Side-chain changes in a nanobody against a YCII-related domain-containing protein

Target sequence: MKYVLYYQSAPDVLEKAPIHGPAHRAYWREFLKNGSLLMIGPFANPEEGAMGIFTTREAAEAFAKEDPFVLNGVVTNWLVREWCECVIPE

Starting nanobody sequence: QVQLVESGGGLVQAGGSLRLSCAASGSPISDYSAGWYRQAPGKQREVVATSSSLGFLYYADSVKGRFTISRDNDKNTVDLQMNNLKPEDTADYYCRAVVTKDRRKTDEYWGQGTQVTVSS

A model of the two together, with the target as the first chain:
């Protein structure tokens, strides 16, 4: 079981994301270091949003609440979904 | 629901130090992500330093190693110690408090600002 944080991009995400990118990267590096964040990135078209994969719901929600992208309006909404990942056995 | 009042700005020579203080009232500053921002004439407002309610610190590259943000929850303040000041640090400095109430609502509060002028 993984927890996927989905971000909804602001209409001006292409303008705002470069401005707040350095703070956002410093922020998710801390969650990557403590092991609660597994993967993160925007969709290929950043106007479609972004996602991050977390080990717990609590970590995903705590991440979103203080993410510089949320606090500075780069993203306008977020939600967490429970993801039942499939493993292809060898 | 929080009011912020900045103080400590003024005129200082290059290489000098200033301490800015942001006094919060109406709510505990510990409930907020708090930070200092600045705006020089003709430029966009930029982040200087932030202290999240969870303890994460961020500094802009231009101030790293020279500026230190700190909280005093007993005094309900967020301070910015500015050392080795440079003329390019000249700006209006603003305190900001922000909290995410739910996934669609972020409450944001600003002080009135304090002017810092660094002469060469």
């Amino acid at each position: 079981m993984k927890y996927v944080l989905y971000y909804q991009s602001a209409p001006d995400v292409l303008e705002k994301a470069p401005i707040h990118g350095p703070a956002h990267r410093a922020y998710w590096r801390e969650f990557l270091k403590n092991g609660s964040l597994l993967m993160i990135g925007p969709f290929a078209n950043p106007e479609e949003g972004a996602m991050g994969i977390f080990t717990t719901r609590e970590a995903a929600e705590a991440f979103a609440k203080e993410d510089p992208f949320v606090l500075n309006g780069v993203v306008t909404n977020w939600l967490v979904r429970e993801w039942c990942e499939c493993v292809i056995p060898e | 629901q929080v009011q912020l009042v900045e103080s400590g700005g003024g005129l200082v020579q290059a290489g000098g130090s200033l301490r800015l203080s942001c006094a919060a009232s109406g709510s505990p500053i510990s409930d907020y992500s708090a930070g200092w921002y600045r705006q020089a004439p003709g430029k966009q407002r930029e982040v200087v330093a932030t202290s999240s309610s969870l303890g994460f610190l961020y500094y802009a590259d231009s101030v790293k190693g020279r500026f230190t943000i700190s909280r005093d929850n007993d005094k309900n303040t967020v301070d910015l110690q500015m050392n080795n000041l440079k003329p390019e640090d000249t700006a209006d400095y603003y305190c900001r408090a922000v909290v995410t109430k739910d996934r669609r609502k972020t409450d944001e509060y600003w002080g009135q600002g304090t002017q810092v002028t660094v002469s060469s």

The site comprised a helical stretch of the target from Ile19 to Asn34, a second from Ala64 to Asn72, and strand residues Thr76 to Leu79. The nanobody's CDR2 loop lay against the first stretch and target Glu66, while CDR3 met Lys65, Leu71, Asn72 and the strand. Numbering is sequential along each chain, not by an antibody scheme, and all changes were in the binder. Structures and binding outcomes were predicted computationally, and none was confirmed by measurement.

Trial 1 made Arg103Tyr in CDR3, and the predicted interface was worse than that of the starting design. The arginine had hydrogen-bonded to target Asn77 and rested on Trp78. The variant could not be placed reliably, suggesting that a rigid ring was a poor substitute for a long, flexible side chain beside the strand.

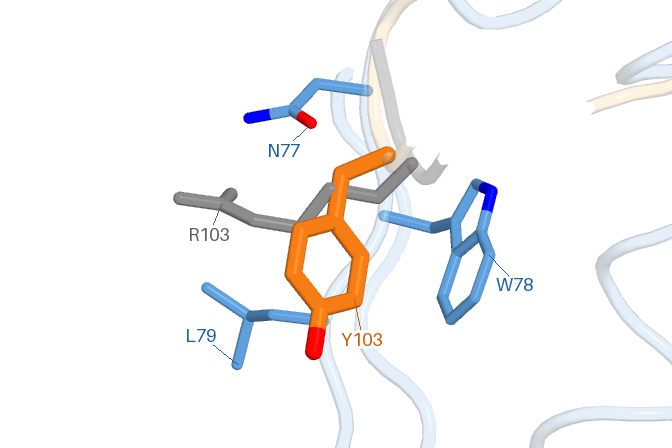
Arg103Tyr near target Asn77, Trp78 and Leu79, with the old side chain gray, the new one orange and target residues blue. Only one of the repeated predictions is pictured each time, with dashes for its possible hydrogen bonds; the text follows the consensus of the predictions, so the two can differ.

In trial 2, with Ser33Ala in CDR1 and Thr100Ala in CDR3, predicted binding rose sharply. Ala33 packed against target Glu66, which the serine had only grazed. Thr100 had hydrogen-bonded to the backbone of target Lys65, whereas Ala100 did so through its own backbone, possibly because a smaller side chain let the chains approach. Binder Arg103 also reached target Leu79, while Ser52 lost its hydrogen bond to Glu66 and Leu54 its packing there. Both changes were carried forward, their separate contributions unknown.

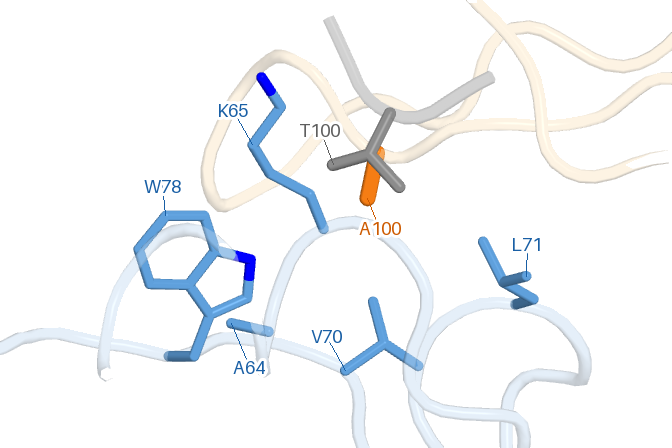
Thr100Ala with target Ala64, Lys65, Val70, Leu71 and Trp78.

Trial 3 introduced Val98Ile in CDR3, and modelled binding worsened relative to the best design so far. Both residues lay against target Leu71, so the contacts did not explain the loss. The extra carbon may have crowded a tight space.

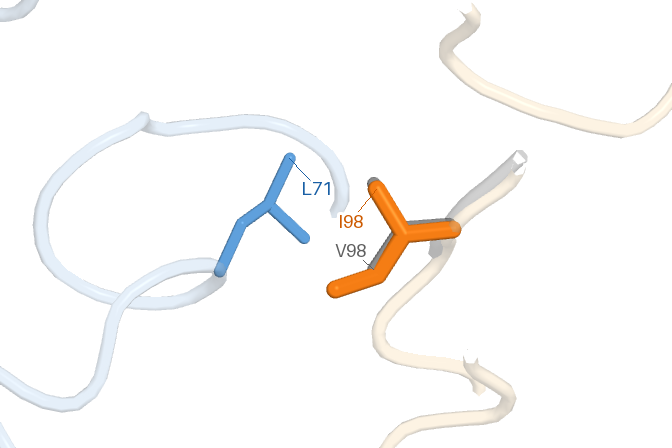
Val98Ile beside target Leu71.

Trial 4 paired Tyr58Trp in CDR2 with Arg103Gly, a large predicted downgrade. Tyr58 had covered target Pro22, Ala23 and Ala26, but the bulkier tryptophan met only Ala23. Gly103 formed a backbone hydrogen bond with target Trp78 but gave up the arginine's packing on Trp78 and Leu79, and binder Arg104 lost contact with Asn77. Either thinned patch could have contributed.

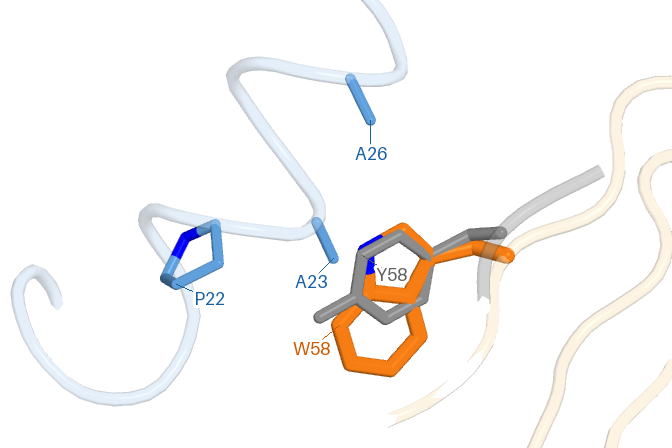
Tyr58Trp with target Pro22, Ala23 and Ala26.

In trial 5, Val98Ala gave a better predicted binder. Alanine still touched target Leu71, and its neighbours gained contacts: binder Arg96 packed against Leu71, Thr106 hydrogen-bonded to the backbone of Val70, and Arg103 formed a backbone-to-backbone bond with Trp78. Together with the isoleucine result, this suggested that less bulk here let CDR3 settle closer. Ala98 was kept.

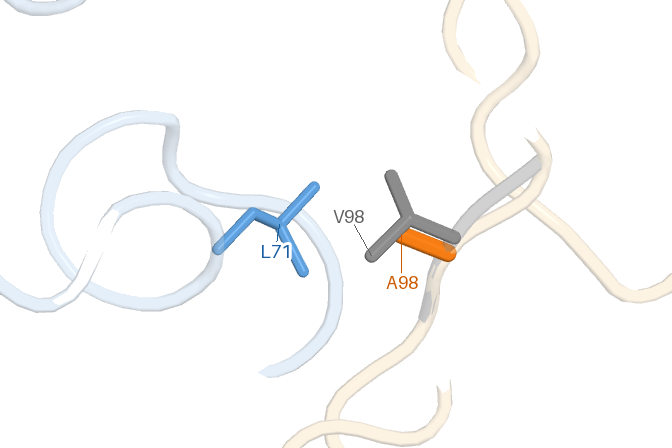
Val98Ala beside target Leu71.

The outcome of trial 6, Ser52Thr in CDR2, was no real change in predicted binding. Serine had brushed target Tyr27 and Glu66, and threonine, with its added methyl group, packed against Tyr27. The extra contact apparently added little, and Ser52 remained.

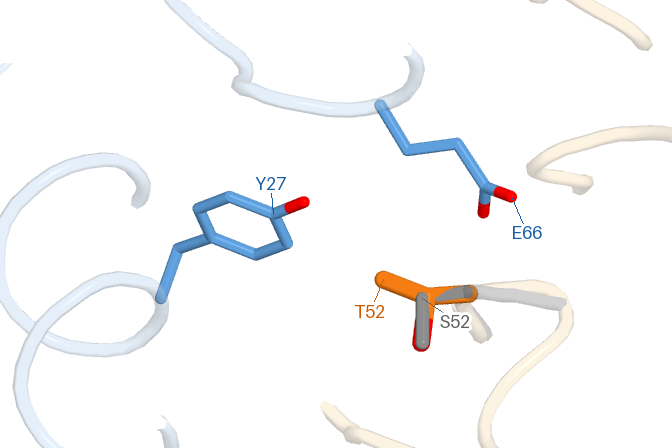
Ser52Thr with target Tyr27 and Glu66.

Trial 7 combined Tyr32His, Ala33Gly, Arg96Val and Ala98Asp, and the predicted interface was much worse than that of the best design so far. No dependable pose emerged. Valine could not reproduce the hydrogen bonds from Arg96 to target Asn72 and the Leu71 backbone, and aspartate would put a charge against nonpolar Leu71. Glycine also removed the methyl group resting on Glu66, which Tyr32 had only skimmed. No single cause could be assigned.

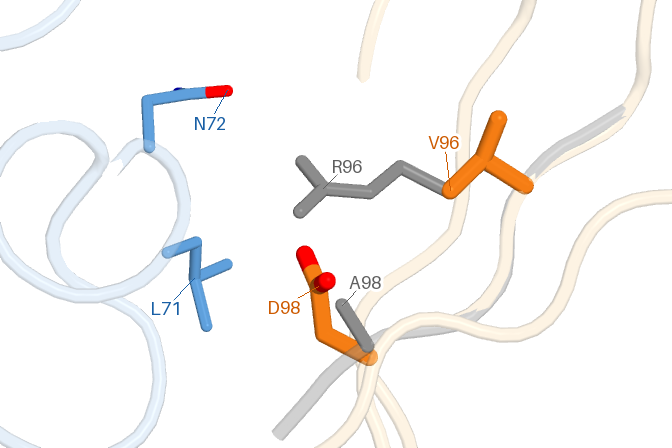
Arg96Val and Ala98Asp near target Leu71 and Asn72, with the variant laid onto the earlier design's pose.

In trial 8, with Ser52Thr and Arg104Trp, computed binding stayed about level. Thr52 again met target Tyr27, and Trp104 lay against Asn77 as the arginine had. Position 104 therefore seemed not to need a positive charge. Neither change was kept.

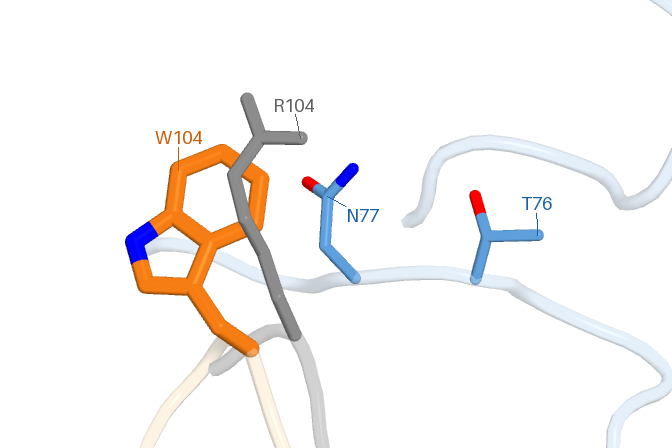
Arg104Trp with target Thr76 and Asn77.

Trial 9 made Tyr58Met, Val99Trp, Ala100Val and Asp102Phe, and predicted binding worsened greatly. The model found no convincing placement. The changes removed the ring covering target Pro22, Ala23 and Ala26, enlarged two residues that sat against Lys65, and added a ring where Asp102 had lightly touched Trp78. Crowding of CDR3 was one plausible cause.

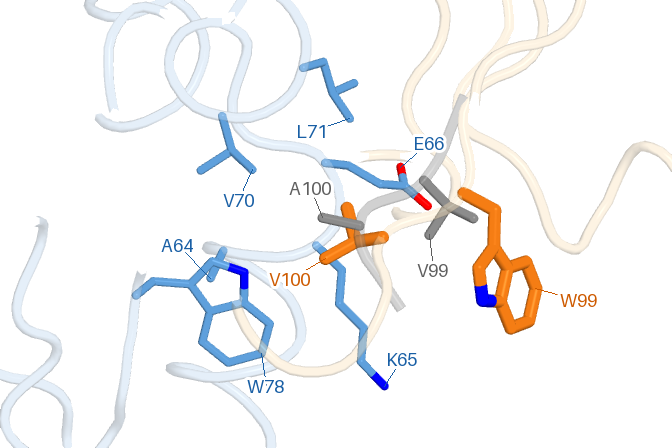
Ala100Val and Val99Trp near target Lys65, Glu66 and Leu71, with the variant laid onto the earlier design's pose.

In trial 10, Phe56Lys in CDR2 and Ala100Arg amounted to a severe downgrade in modelled binding. The variant's position on the target was uncertain. Phe56 had packed against target Tyr27, Glu30 and Phe31, a partly aromatic patch that lysine would probably fill less well. Arg100 would bring bulk and positive charge beside target Lys65.

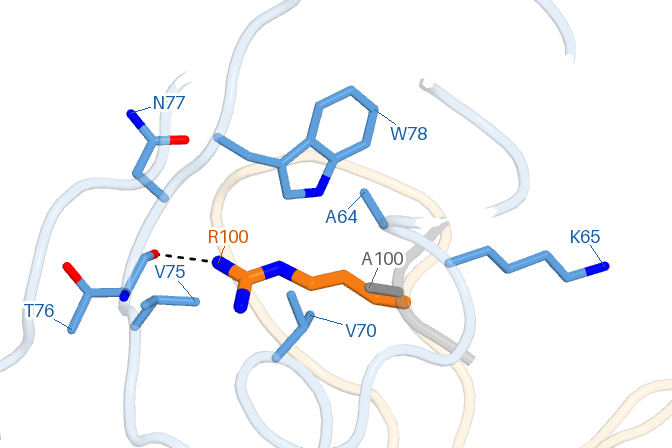
Ala100Arg with target Ala64, Lys65, Val70 and Trp78.

Trial 11, Asp31Thr in CDR1 with Ala100Val, gave a far worse predicted binder. Thr31 lost the aspartate's faint contact with target Glu66. Val100 still touched Lys65 but lacked the backbone hydrogen bond. Binder Val99 also lost its packing on Lys65, Arg96 its packing on Leu71, and Thr106 its bond to Val70. A branched residue at 100 may have held the loop away, although that change was not tested alone.

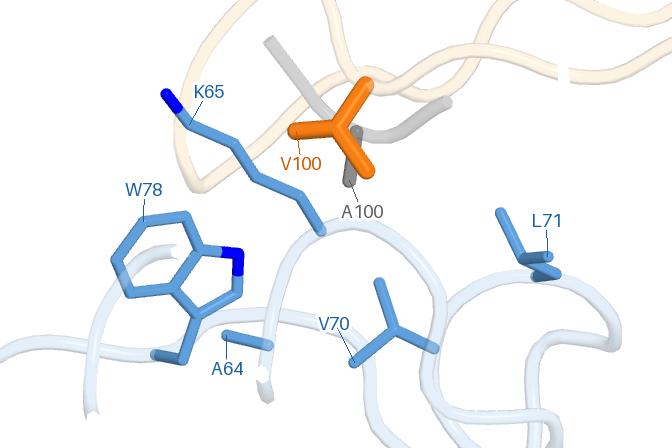
Ala100Val with target Ala64, Lys65, Val70, Leu71 and Trp78.

The outcome of trial 12, Arg96His with Ala98Asn, was a large loss of predicted binding. No trustworthy complex was obtained. Histidine was probably too short to bridge target Leu71 and Asn72 as arginine had, and asparagine added polar bulk where alanine had met Leu71.

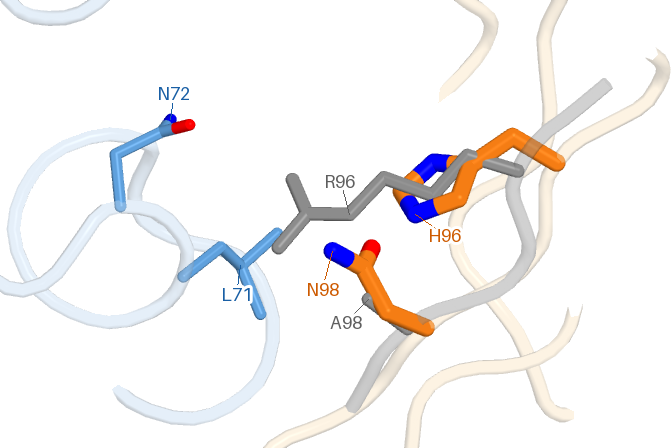
Arg96His and Ala98Asn beside target Leu71 and Asn72.

Trial 13 combined Tyr32Ile, Phe56Ile, Arg103Trp and Arg104Leu, and the computed interface fell well below that of the best design so far. The pose was unresolved. The changes replaced the ring on target Tyr27, Glu30 and Phe31 and both arginines along Asn77 and Trp78, besides the marginal Tyr32. Their effects could not be separated, though the loss agreed with the earlier result for an aromatic residue at 103.

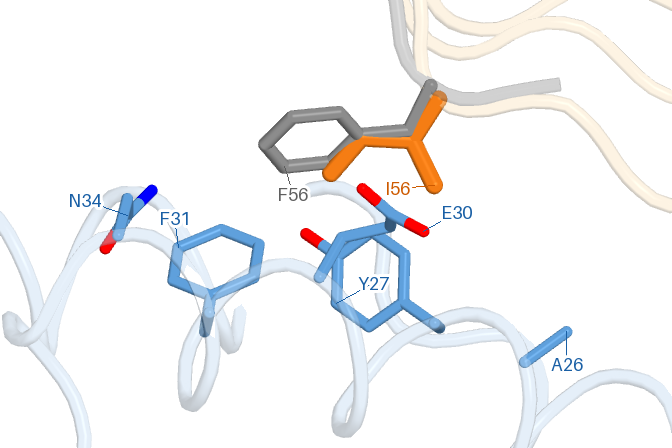
Phe56Ile with target Ala26, Tyr27, Glu30, Phe31 and Asn34.

In trial 14, with Ser53Asp alone in CDR2, predicted binding dropped steeply. Ser53 had hydrogen-bonded to target Glu66 through both its backbone and its hydroxyl group, and the variant had no reliable pose. Aspartate most likely removed a hydrogen-bond donor while setting two negative charges against each other.

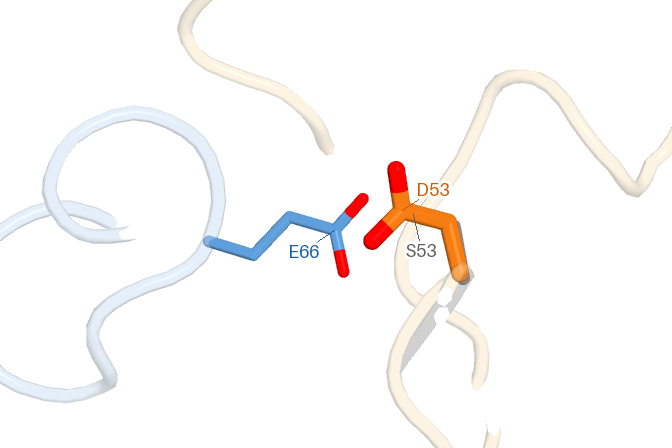
Ser53Asp beside target Glu66, with the variant laid onto the earlier design's pose.

Trial 15 made Pro28Thr and Asp31Ser in CDR1 with Thr106Ile and Glu108Asp in CDR3, and modelled binding improved. Ile106 gave up the threonine's hydrogen bond to the target Val70 backbone but packed against both Val70 and Leu71. Asp108 came into slight contact with Leu71, Ser31 grazed Glu66 as the aspartate had, and position 28 still made no stable contact. Binder Arg104 left Asn77, and Arg103 now bonded to the Trp78 backbone through its side chain instead of its own backbone. Added nonpolar packing and less negative charge near Glu66 were both possible explanations. All four changes were carried forward.

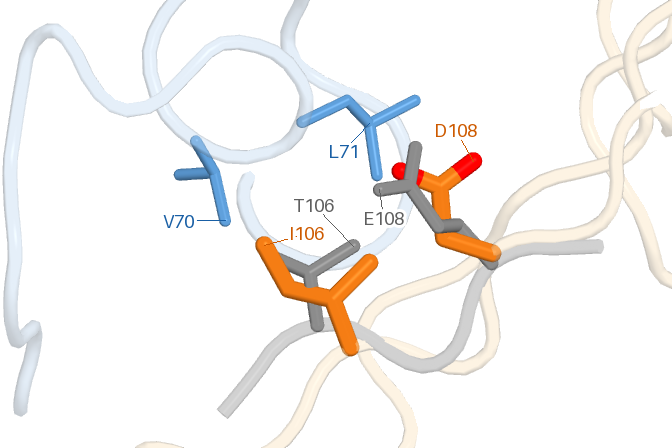
Thr106Ile and Glu108Asp with target Val70 and Leu71.

In trial 16, Ser52Ala, Tyr58Leu, Arg103Tyr and Asp108Arg were together a major predicted downgrade. The variant could not be positioned with confidence. Positions 52 and 108 had made only light contacts, so the likelier causes were the loss of the ring on target Pro22, Ala23 and Ala26 and the tyrosine at 103, which had been unfavorable alone.

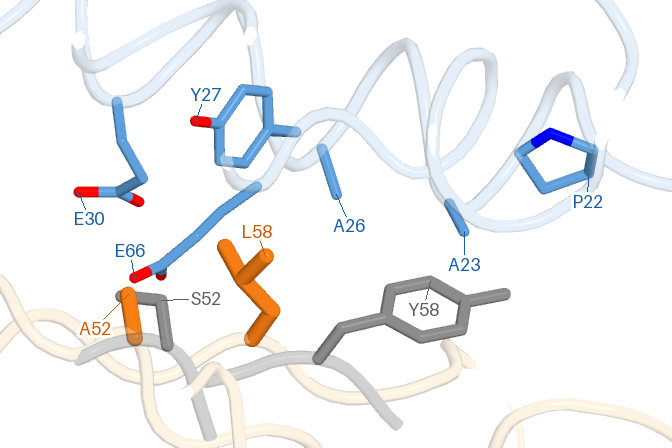
Tyr58Leu and Ser52Ala with target Pro22, Ala23, Ala26, Tyr27, Glu30 and Glu66.

Trial 17, with Ala98Phe, Ala100Val, Arg103Lys and Arg104Tyr, gave a much worse computed binder. No clear binding arrangement was found. Both alanines facing target Leu71 and Lys65 were enlarged, which may have obstructed CDR3. Lysine retained the charge at 103 but not the guanidinium group, while Arg104 had had no stable contact to lose.

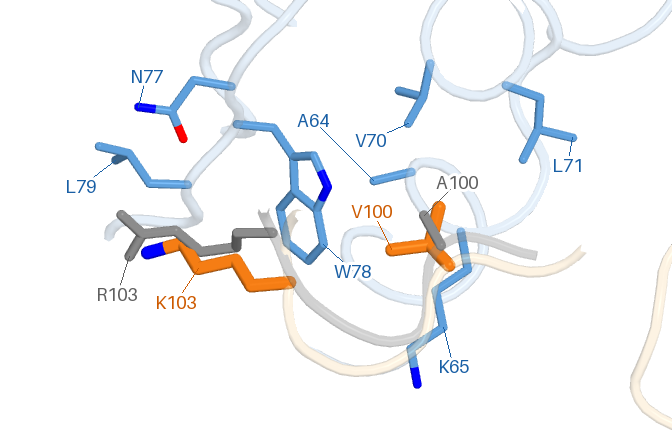
Ala100Val and Arg103Lys with target Lys65, Leu71, Asn77, Trp78 and Leu79.

The outcome of trial 18, Arg96Ser alone, was a large loss of predicted binding. The hydrogen bonds to target Asn72 and the Leu71 backbone disappeared, serine made no lasting contact, and binder Ile106 lost its packing on Val70. The arginine's reach and multiple donors appeared to anchor this part of the loop.

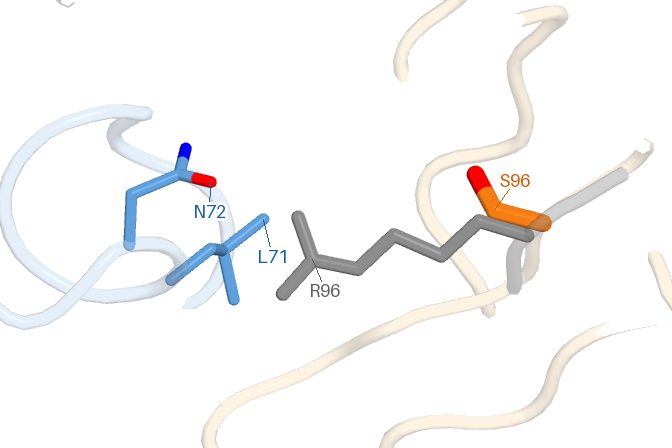
Arg96Ser with target Leu71 and Asn72.

Trial 19 combined Ser31Leu, Phe56Val, Arg96Gln and Ala100Ser, and the predicted interface was far worse than that of the best design so far. The nanobody adopted a different pose. Val56 met target Leu14 and Glu15 instead of Tyr27, Glu30 and Phe31, and Gln96 lay on Pro22, having left Leu71 and Asn72. Leu31 and Ser100 held no stable contacts. Removing several anchors together probably freed the binder to shift.

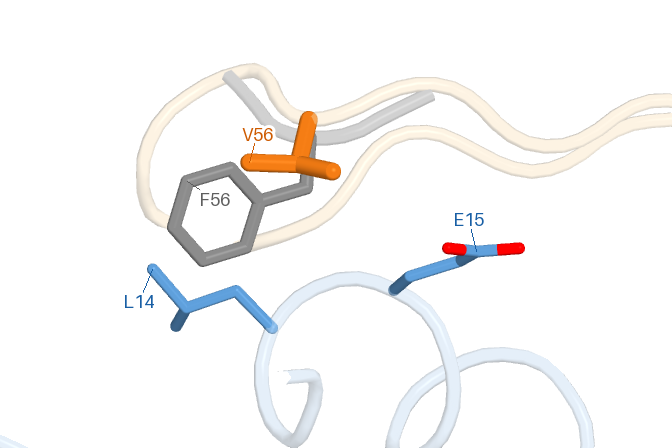
Phe56Val with target Leu14 and Glu15, the earlier binder laid onto the variant's pose.

The best design overall came from trial 15 and carried Pro28Thr, Asp31Ser, Ser33Ala, Val98Ala, Thr100Ala, Thr106Ile and Glu108Asp. Its interface was modelled with confidence, and its predicted binding was far better than that of the starting nanobody.

Final sequence: QVQLVESGGGLVQAGGSLRLSCAASGSTISSYAAGWYRQAPGKQREVVATSSSLGFLYYADSVKGRFTISRDNDKNTVDLQMNNLKPEDTADYYCRAAVAKDRRKIDDYWGQGTQVTVSS

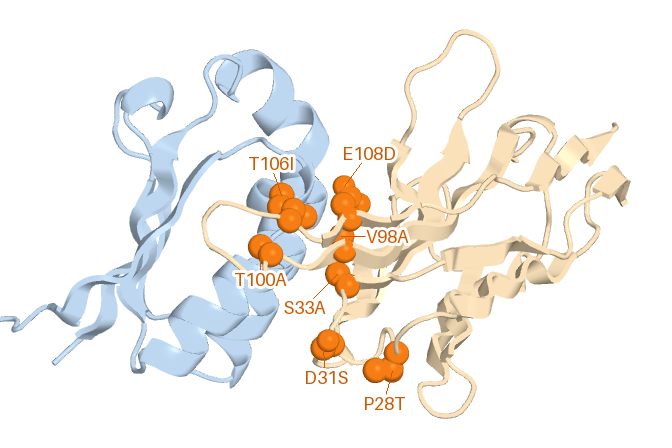
The final complex, with the target pale blue, the binder pale orange and side chains that differ from the start as orange spheres.

Against this target, the predictions favored three polar anchors on the binder, each supported by a single change: Ser53 donating hydrogen bonds to target Glu66, Arg96 bridging Asn72 and the Leu71 backbone, and Arg103 lying along Trp78 and Leu79. They also favored small residues at the close approaches, most clearly Ala98 against Leu71. Ala100 beside Lys65, Ala33 on Glu66 and nonpolar Ile106 over Val70 and Leu71 belonged to improved designs but were never isolated. Phe56 on Tyr27, Glu30 and Phe31, Tyr58 on Pro22, Ala23 and Ala26, and Val99 on Lys65 completed the interface. Every replacement of these three fared badly, though always alongside other changes.

Threonine at binder position 52 and tryptophan at 104 were tolerated without predicted benefit. The predictions disfavored a negative charge at 53, a shorter side chain at 96, an aromatic ring at 103, and added bulk at 98 or, less certainly, at 100.